Side-chain swaps in a nanobody against a streptococcal EXLDI protein

The target is an EXLDI protein from Streptococcus, or possibly one domain of it. Its site combines strands bearing lysines and arginines with a stretch of helices and loops that includes aromatic residues.

Target sequence: MTYEEIKLRLLEDGIRSYKIFQGIKIYSHTVKTEDEQKQISKRVYLTKKQHYVYYERTDPNWYYWNKDRENANFDPSDINENTLFEVANDLESLTKYLGKDIIHRLAEKVKHGEVTEYLDI

Starting nanobody: QVQLVESGGGLVQAGGSLRLSCAASGSISNIKVLGWYRQAPGKQRELVAAIYGNGNTNYADSVKGRFTISRDNAKNTVYLQMNSLKPGDTAVYYCNLWQQEGEDPENYWGQGTQVTVSS

The two are predicted to dock like this:
């Protein structure tokens, strides 16, 4: 896999913006909130300039909201579209988001070249 | 990027009817829900009606039986037929769209249209 253009939407104080860079997604995990109404997506990218990007966003869980419900209330204005975006020089700086075990595993994958190109051998 | 334009608001006597339209334009893909919300002066914005991508609808209790949400998929337009209007329906009505083509959903609001119901 080679670097590709990554475009991430941020929402900060009600203002939408975009971050664009050349990168590879090296981590992706999604969890549901306790009430199952929302999902939290967490991603890490390795940039072409060898930095790391942490990106997190909270979105509606469409499985919860698309159910056929006779008395269901839907109110997307209650869903907080929060984003987190941080550029780091090393993976260890992202431990606060993902914990030591996940960061260690990502660092080993990057060090041992498990992140890139298809080889025809 | 998506733009939403509401129309059809205005002044109407109690018992009357209005039909609101919301036209969506731009990069529209995989609509998850279209909805109408309203906000009266000094009150919080509230859901009025929603229509999902699968055609299911949901209505606020205060408008059930009087309002009908519908959509024209070919025109990317959602409608709100408002019958038996009451002074309590006076508000700015907003259109809202959620869509998701790829990994991340998108949420858009219109600018709103005023509905005033006189007694």
């Amino acid at each position: 896999m080679t670097y590709e253009e990554i475009k991430l939407r941020l929402l900060e104080d009600g203002i939408r913006s975009y971050k664009i860079f050349q990168g590879i997604k090296i981590y992706s995990h999604t969890v549901k909130t306790e009430d199952e109404q929302k999902q939290i997506s967490k991603r890490v990218y390795l940039t072409k300039k060898q930095h790391y990007v942490y990106y997190e966003r909270t979105d509606p869980n469409w499985y919860y909201w698309n159910k056929d419900r006779e008395n269901a209330n839907f109110d997307p204005s209650d869903i907080n579209e929060n984003t987190l975006f941080e550029v780091a020089n090393d993976l260890e700086s992202l431990t606060k988001y993902l914990g030591k075990d996940i960061i260690h595993r990502l660092a080993e994958k990057v060090k041992h070249g498990e992140v890139t190109e298809y080889l025809d051998i | 990027q998506v733009q939403l334009v509401e129309s059809g608001g205005g002044l109407v006597q109690a018992g009357g009817s209005l039909r609101l339209s919301c036209a969506a334009s731009g990069s529209i893909s995989n609509i998850k829900v279209l909805g109408w919300y309203r906000q009266a002066p000094g009150k919080q914005r509230e859901l009025v009606a929603a229509i999902y991508g699968n055609g299911n609808t949901n209505y606020a209790d205060s408008v059930k039986g009087r309002f009908t949400i519908s959509r024209d998929n070919a025109k990317n337009t959602v409608y709100l037929q408002m019958n038996s209007l009451k002074p309590g329906d006076t508000a700015v009505y907003y259109c809202n769209l959620w869509q998701q083509e790829g990994e991340d959903p998108e949420n858009y609001w219109g600018q709103g249209t005023q509905v005033t119901v006189s007694s």

All structures and changes in binding here are computed, not measured. Numbering runs sequentially along each chain rather than following an antibody scheme. Each candidate swaps nanobody residues in the working design, meaning the best one so far.

1. Asn56 to Thr in CDR2 comes with Glu106 to Gly in CDR3. Asn56 only brushes target Asn66, Lys67 and Asp68, and Glu106 grazes target Arg9. The nanobody is now predicted to bind far less readily. The new residues remain marginal, while binder Val33 loses target Phe74 and binder Gln100 loses its hydrogen bond to target Trp62. Glycine may loosen the loop, but neither swap is tested alone.

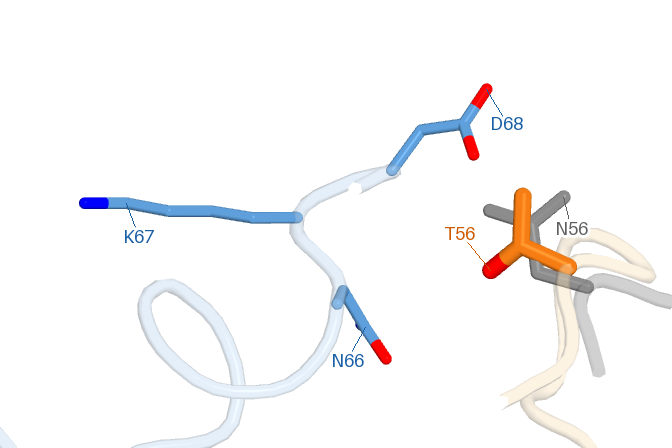
Asn56 to Thr near target Asn66, Lys67 and Asp68, with the old side chain gray, the new one orange and target residues blue. Each close-up shows one of several predicted models, with close polar atoms joined by dashes; the text follows the consensus of the predictions, so the two can differ.

2. Trp98 to Phe changes a CDR3 residue that rests against target Pro60, Trp62 and Pro76. With this swap, computed affinity drops sharply. No reliable bound structure emerges, but the smaller ring probably cannot cover this nonpolar patch.

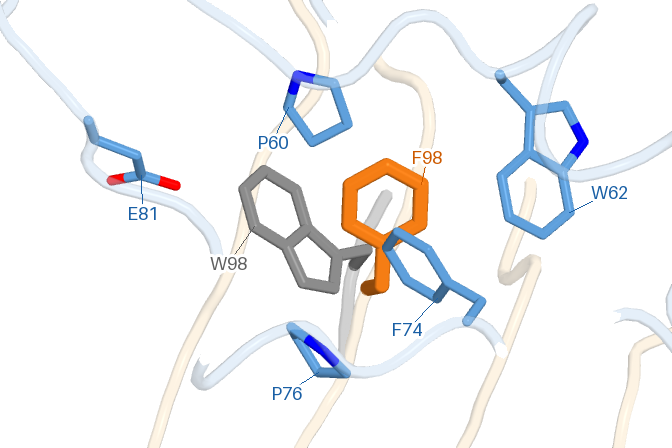
Trp98 to Phe, with target Pro60, Trp62, Phe74 and Pro76.

3. Lys32 to Glu in CDR1 is paired with Asn56 to Lys. Lys32 lies against target Trp62, while Asn56 sits at the fringe. The pair doesn't appreciably move predicted binding and is not kept. Glu32 stays on Trp62 and hydrogen-bonds to target Asn66, and Lys56 reaches target Arg69. Binder Val33 and Tyr52 both lose target Phe74, so gains and losses may cancel.

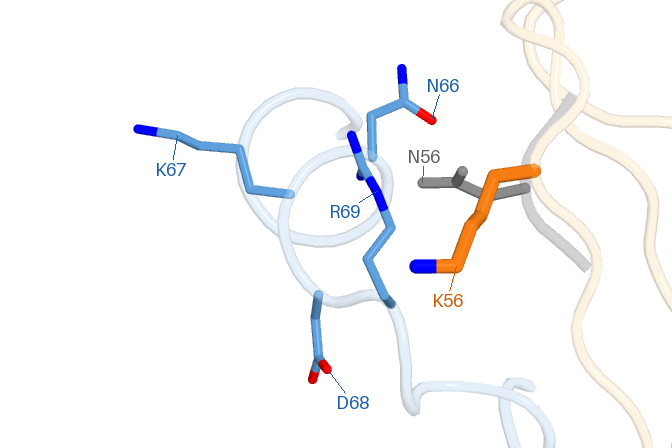
Asn56 to Lys beside target Asn66, Lys67, Asp68 and Arg69.

4. Asp104 to Gln neutralizes a CDR3 residue that forms salt bridges with target Arg43 and Arg57, close to the target's negative Asp59. By the model's reckoning, this is a much weaker binder than the working design. It cannot be placed on the target with confidence, so one can only guess that glutamine gives up the charge pairing without a useful replacement.

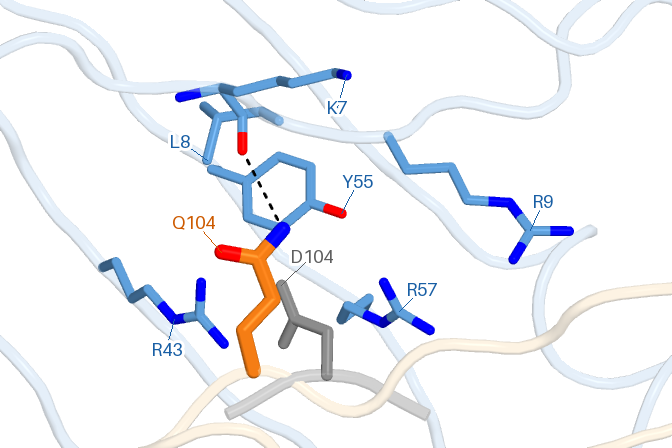
Asp104 to Gln, with target Arg9, Arg43, Tyr55 and Arg57.

5. Gln99 to Ile alters a CDR3 position with no lasting target contact. The nanobody is expected to bind about as before, and the working design stands. Ile99 doesn't engage the target either. Binder Glu106 gains salt bridges to target arginines, perhaps offset by contacts lost at binder Tyr52 and Gln100.

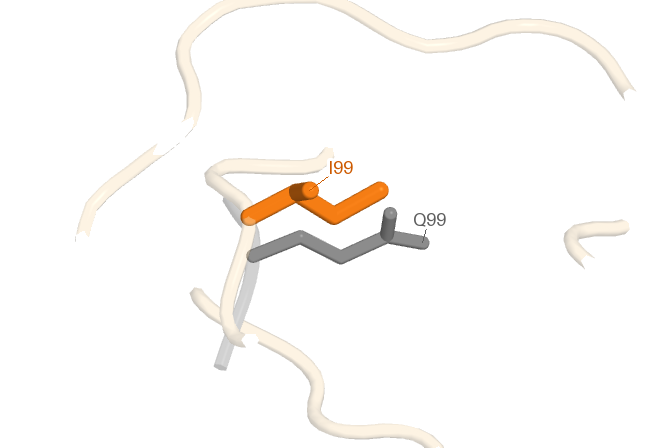
Gln99 to Ile, with no target residue near enough to draw.

6. Asn107 to Glu puts a charge where CDR3 only skims target Arg9, Arg16 and Glu81. Here predicted affinity climbs, and Glu107 enters the working design. It forms a salt bridge and a backbone hydrogen bond with target Arg16. The longer, negative side chain likely turns a near miss into a useful pairing.

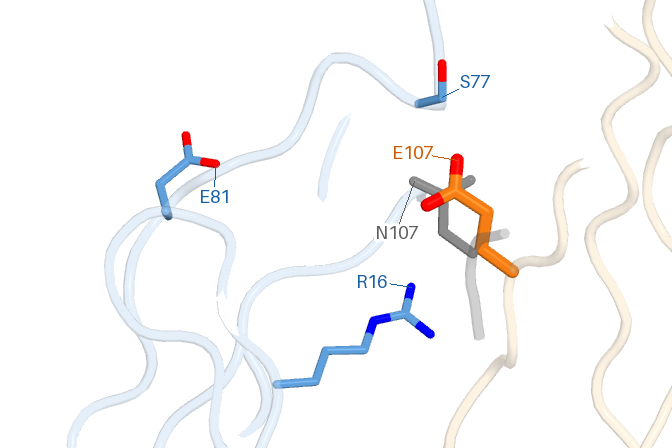
Asn107 to Glu near target Arg16, Ser77 and Glu81.

7. Lys32 to Thr and Tyr52 to Asp replace residues leaning on target Trp62 and Trp65, respectively. Together they severely impair modelled binding. Thr32 keeps its contact, but Asp52 hardly reaches Trp65, and the nanobody shifts on the target. Losing the CDR2 ring is a plausible cause, though Thr32 may contribute.

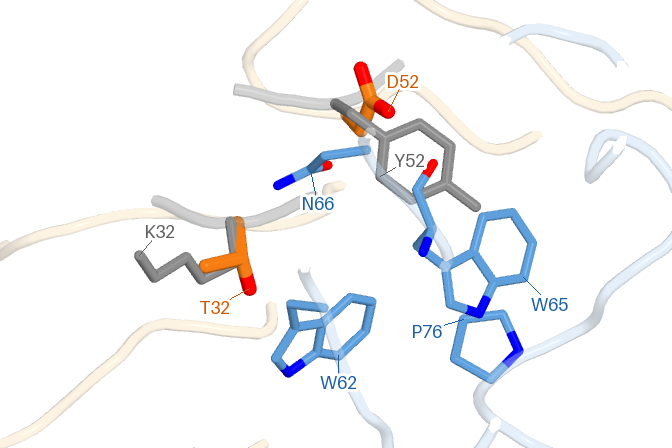
Tyr52 to Asp and Lys32 to Thr, with target Trp62, Trp65, Asn66 and Pro76.

8. Trp98 to Asp replaces the ring now sitting against target Pro60 and Trp62. The model rates this candidate far below the working design. It finds no dependable binding arrangement, presumably because a small, charged group suits this greasy surface poorly.

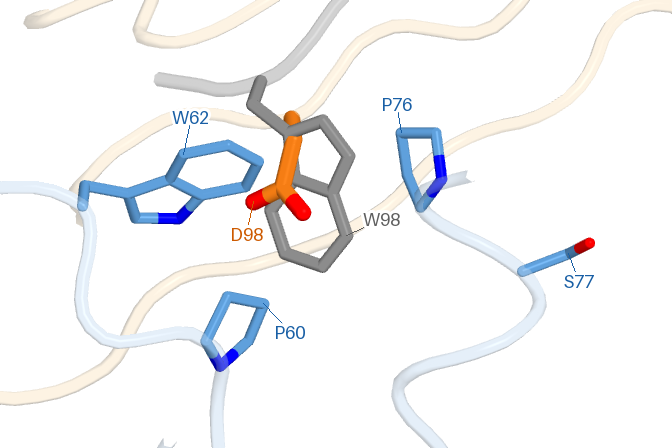
Trp98 to Asp, with target Pro60, Trp62, Pro76 and Ser77.

9. Lys32 to His and Asp104 to Ser alter, respectively, a contact with target Trp62 and the salt bridges to target Arg43 and Arg57. The nanobody is now predicted to bind much less readily. His32 makes a backbone hydrogen bond to target Asn66, and the binder repositions. Ser104 hydrogen-bonds to Arg43 and touches Arg57, but may offer too little surface to make up for the charge.

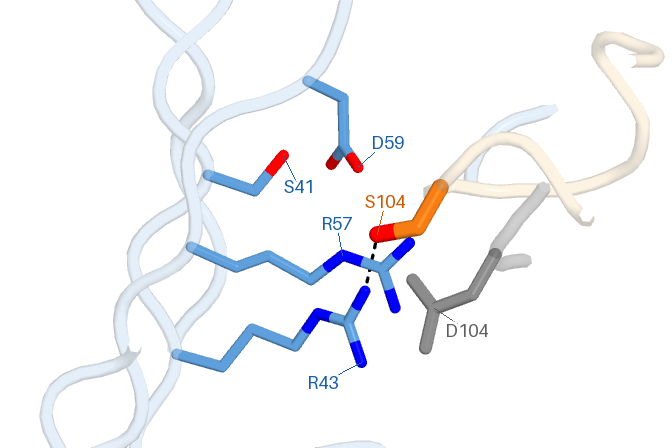
Asp104 to Ser among target Ser41, Arg43, Arg57 and Asp59.

10. Pro105 to Asn changes a CDR3 residue that rests on target Asp59 and hydrogen-bonds through its backbone to target Arg57. With this swap, computed affinity falls. Asn105 keeps the backbone bond and trades Asp59 for packing and a hydrogen bond with target Trp62. These contacts don't explain the decline; proline's rigidity may hold the loop in shape.

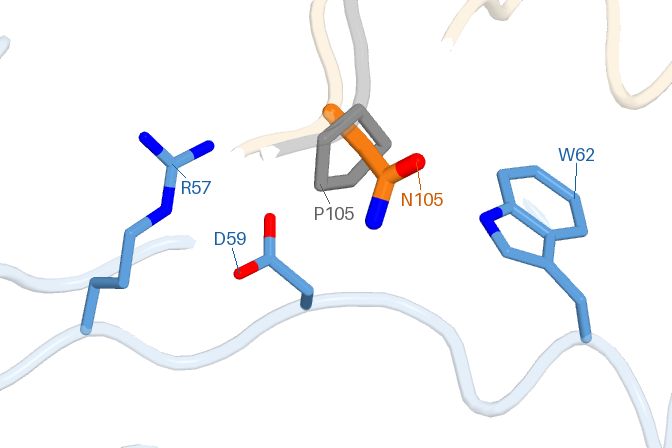
Pro105 to Asn beside target Arg57, Asp59 and Trp62.

11. Tyr52 to Phe, at the contact with target Trp65, comes with Pro105 to Glu, next to target Arg57 and Asp59. The combination greatly weakens predicted binding. Phe52 spreads over target Trp62, Trp65 and Asn66, and Glu105 behaves much as Asn105 did, while binder Asn54 loses its hydrogen bond to Asn66. The missing proline is the likelier cause, given the previous candidate.

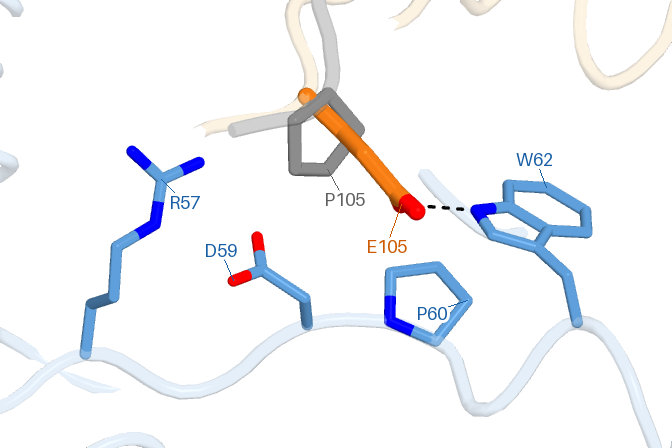
Pro105 to Glu, with target Arg57, Asp59, Pro60 and Trp62.

12. Tyr52 to Phe returns with Asp104 to Phe. Tyr52 touches target Trp65, and Asp104 pairs with target Arg43 and Arg57. By the model's reckoning this is a stronger binder, and both swaps are kept. Phe52 stays on Trp65, while Phe104 lies against target Arg43, Tyr55 and Arg57. A ring can stack on arginines and avoids repulsion from target Asp59, which may more than repay the lost salt bridges. Neither swap is isolated, however.

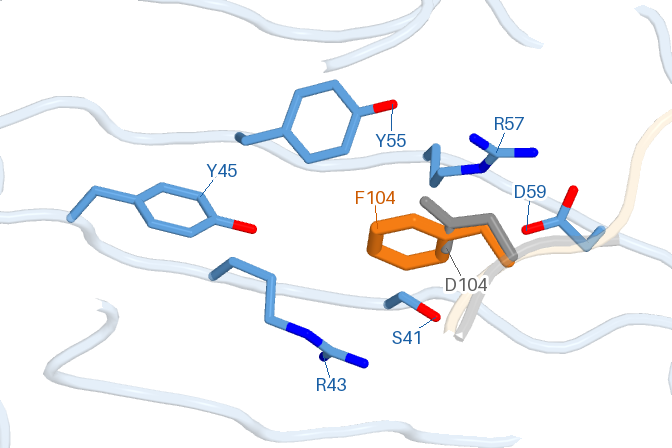
Asp104 to Phe among target Arg43, Tyr55, Arg57 and Asp59.

13. Asn54 to Thr accompanies Glu106 to Ser. Asn54, in CDR2, nestles against target Asn66 and hydrogen-bonds to its backbone, while Glu106 grazes target Arg9 and Tyr18. The nanobody is now expected to bind less readily. Thr54 still hydrogen-bonds to Asn66 but loses the packing, and Ser106 has no consistent partner. Either a poorer fit or the lost negative charge could be responsible.

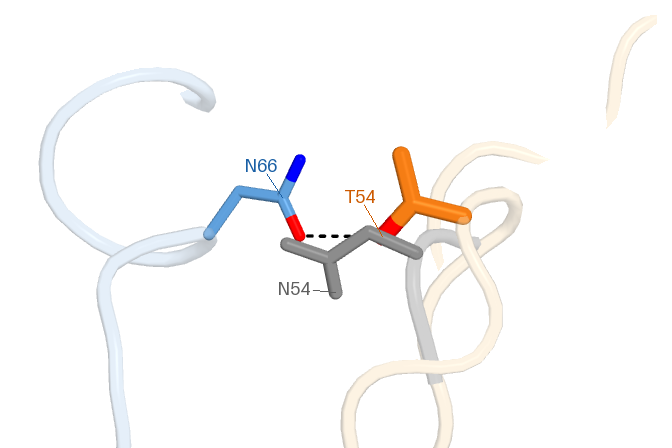
Asn54 to Thr beside target Asn66.

14. Glu103 to Asp shortens a CDR3 side chain salt-bridged to target Lys25 and Arg43, while Pro105 to Leu replaces the proline touching target Arg57, Asp59 and Trp62. With both made, modelled affinity drops steeply. The new residues keep nearly the same contacts, but binder Glu107 loses hydrogen bonds to target Arg16 and Ser77, suggesting a disturbed loop.

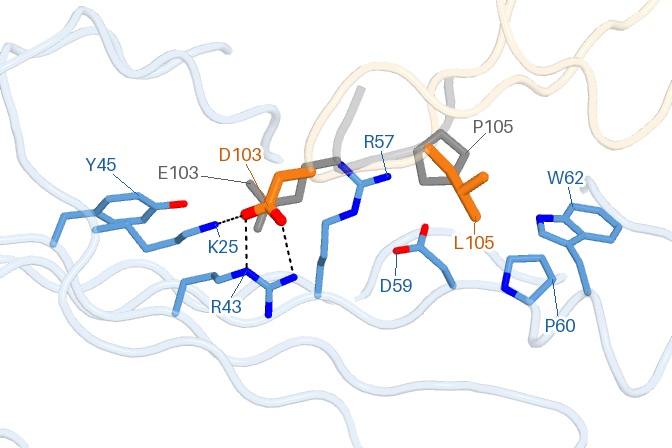
Pro105 to Leu and Glu103 to Asp, with target Lys25, Arg43, Arg57, Asp59 and Trp62.

15. Glu103 to Ser, alone, removes the acid paired with target Lys25 and Arg43. This badly impairs predicted binding. Ser103 scarcely reaches either partner, which argues that those salt bridges matter.

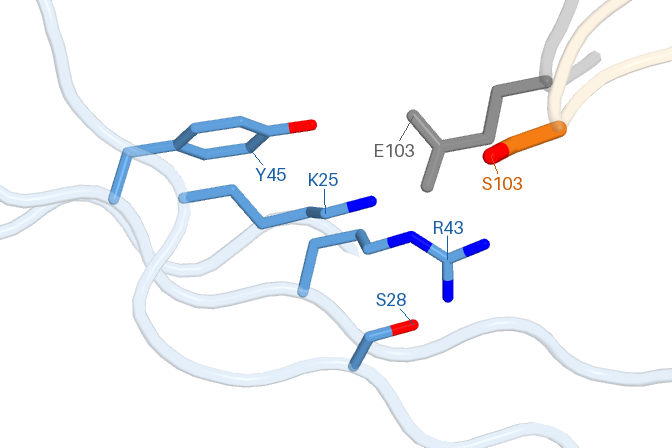
Glu103 to Ser near target Lys25, Ser28, Arg43 and Tyr45.

16. Pro105 to Asn is tried again, now beside binder Phe104, where the proline contacts target Arg57, Asp59 and Trp62. The model makes this a far weaker binder than the working design. Asn105 retains only the backbone bond to Arg57, so lost packing may now add to the cost of flexibility.

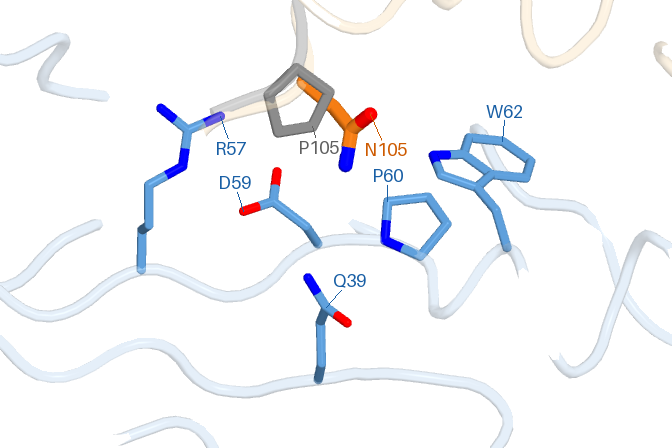
Pro105 to Asn, with target Gln39, Arg57, Asp59 and Trp62.

17. Val33 to Phe enlarges a CDR1 residue touching target Trp62. The nanobody is now predicted to bind more readily, and the swap is kept. Phe33 spans target Trp62 and Pro76, and binder Phe52 gains contact with target Trp62 and Asn71. Fuller nonpolar packing apparently outweighs hydrogen bonds lost elsewhere.

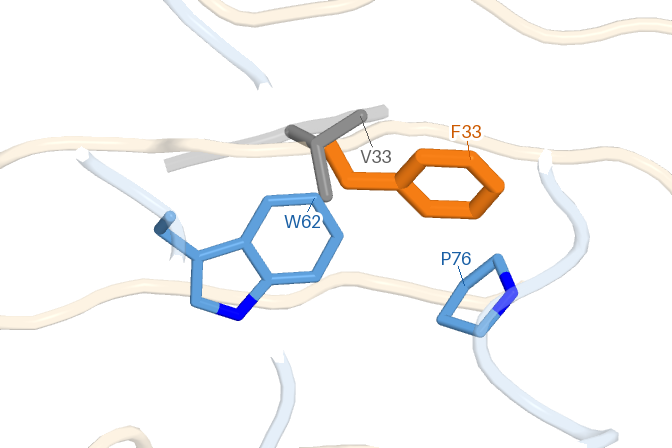
Val33 to Phe beside target Trp62 and Pro76.

The best design carries Val33 to Phe, Tyr52 to Phe, Asp104 to Phe and Asn107 to Glu. It is predicted to bind far better than the start, with a confidently modelled interface.

Final nanobody: QVQLVESGGGLVQAGGSLRLSCAASGSISNIKFLGWYRQAPGKQRELVAAIFGNGNTNYADSVKGRFTISRDNAKNTVYLQMNSLKPGDTAVYYCNLWQQEGEFPEEYWGQGTQVTVSS

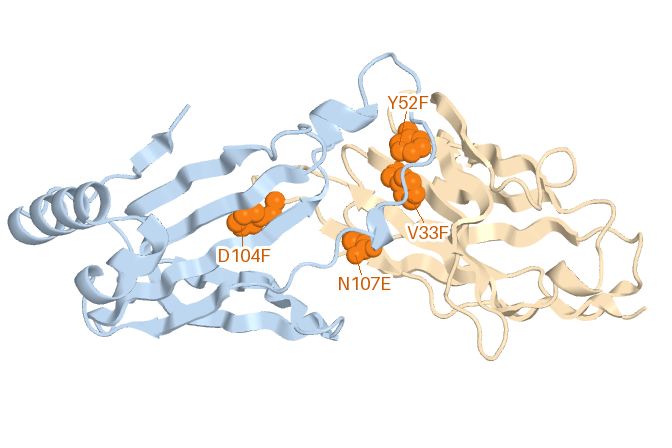
The whole final complex, with the target pale blue, the binder pale orange and side chains that differ from the start as orange spheres.

Against this target, the predictions favor aromatic rings around its Trp62 and Pro76: tryptophan at binder position 98, with phenylalanines at 33 and 52. Along the basic strands, they favor binder Glu103 facing target Lys25 and Arg43, and binder Glu107 facing target Arg16. Between these, the preferred loop has proline at 105 and phenylalanine at 104, although that ring is only tested alongside Phe52. Binder Asn54, Asn56 and Asn58 add hydrogen bonds to the target's backbone.

The predictions argue against shrinking binder Trp98, replacing Pro105, removing the charge at 103 or putting a neutral polar residue at 104. More tentatively, since the evidence comes from paired swaps, they also disfavor losing the ring at 52 or the glutamate at 106.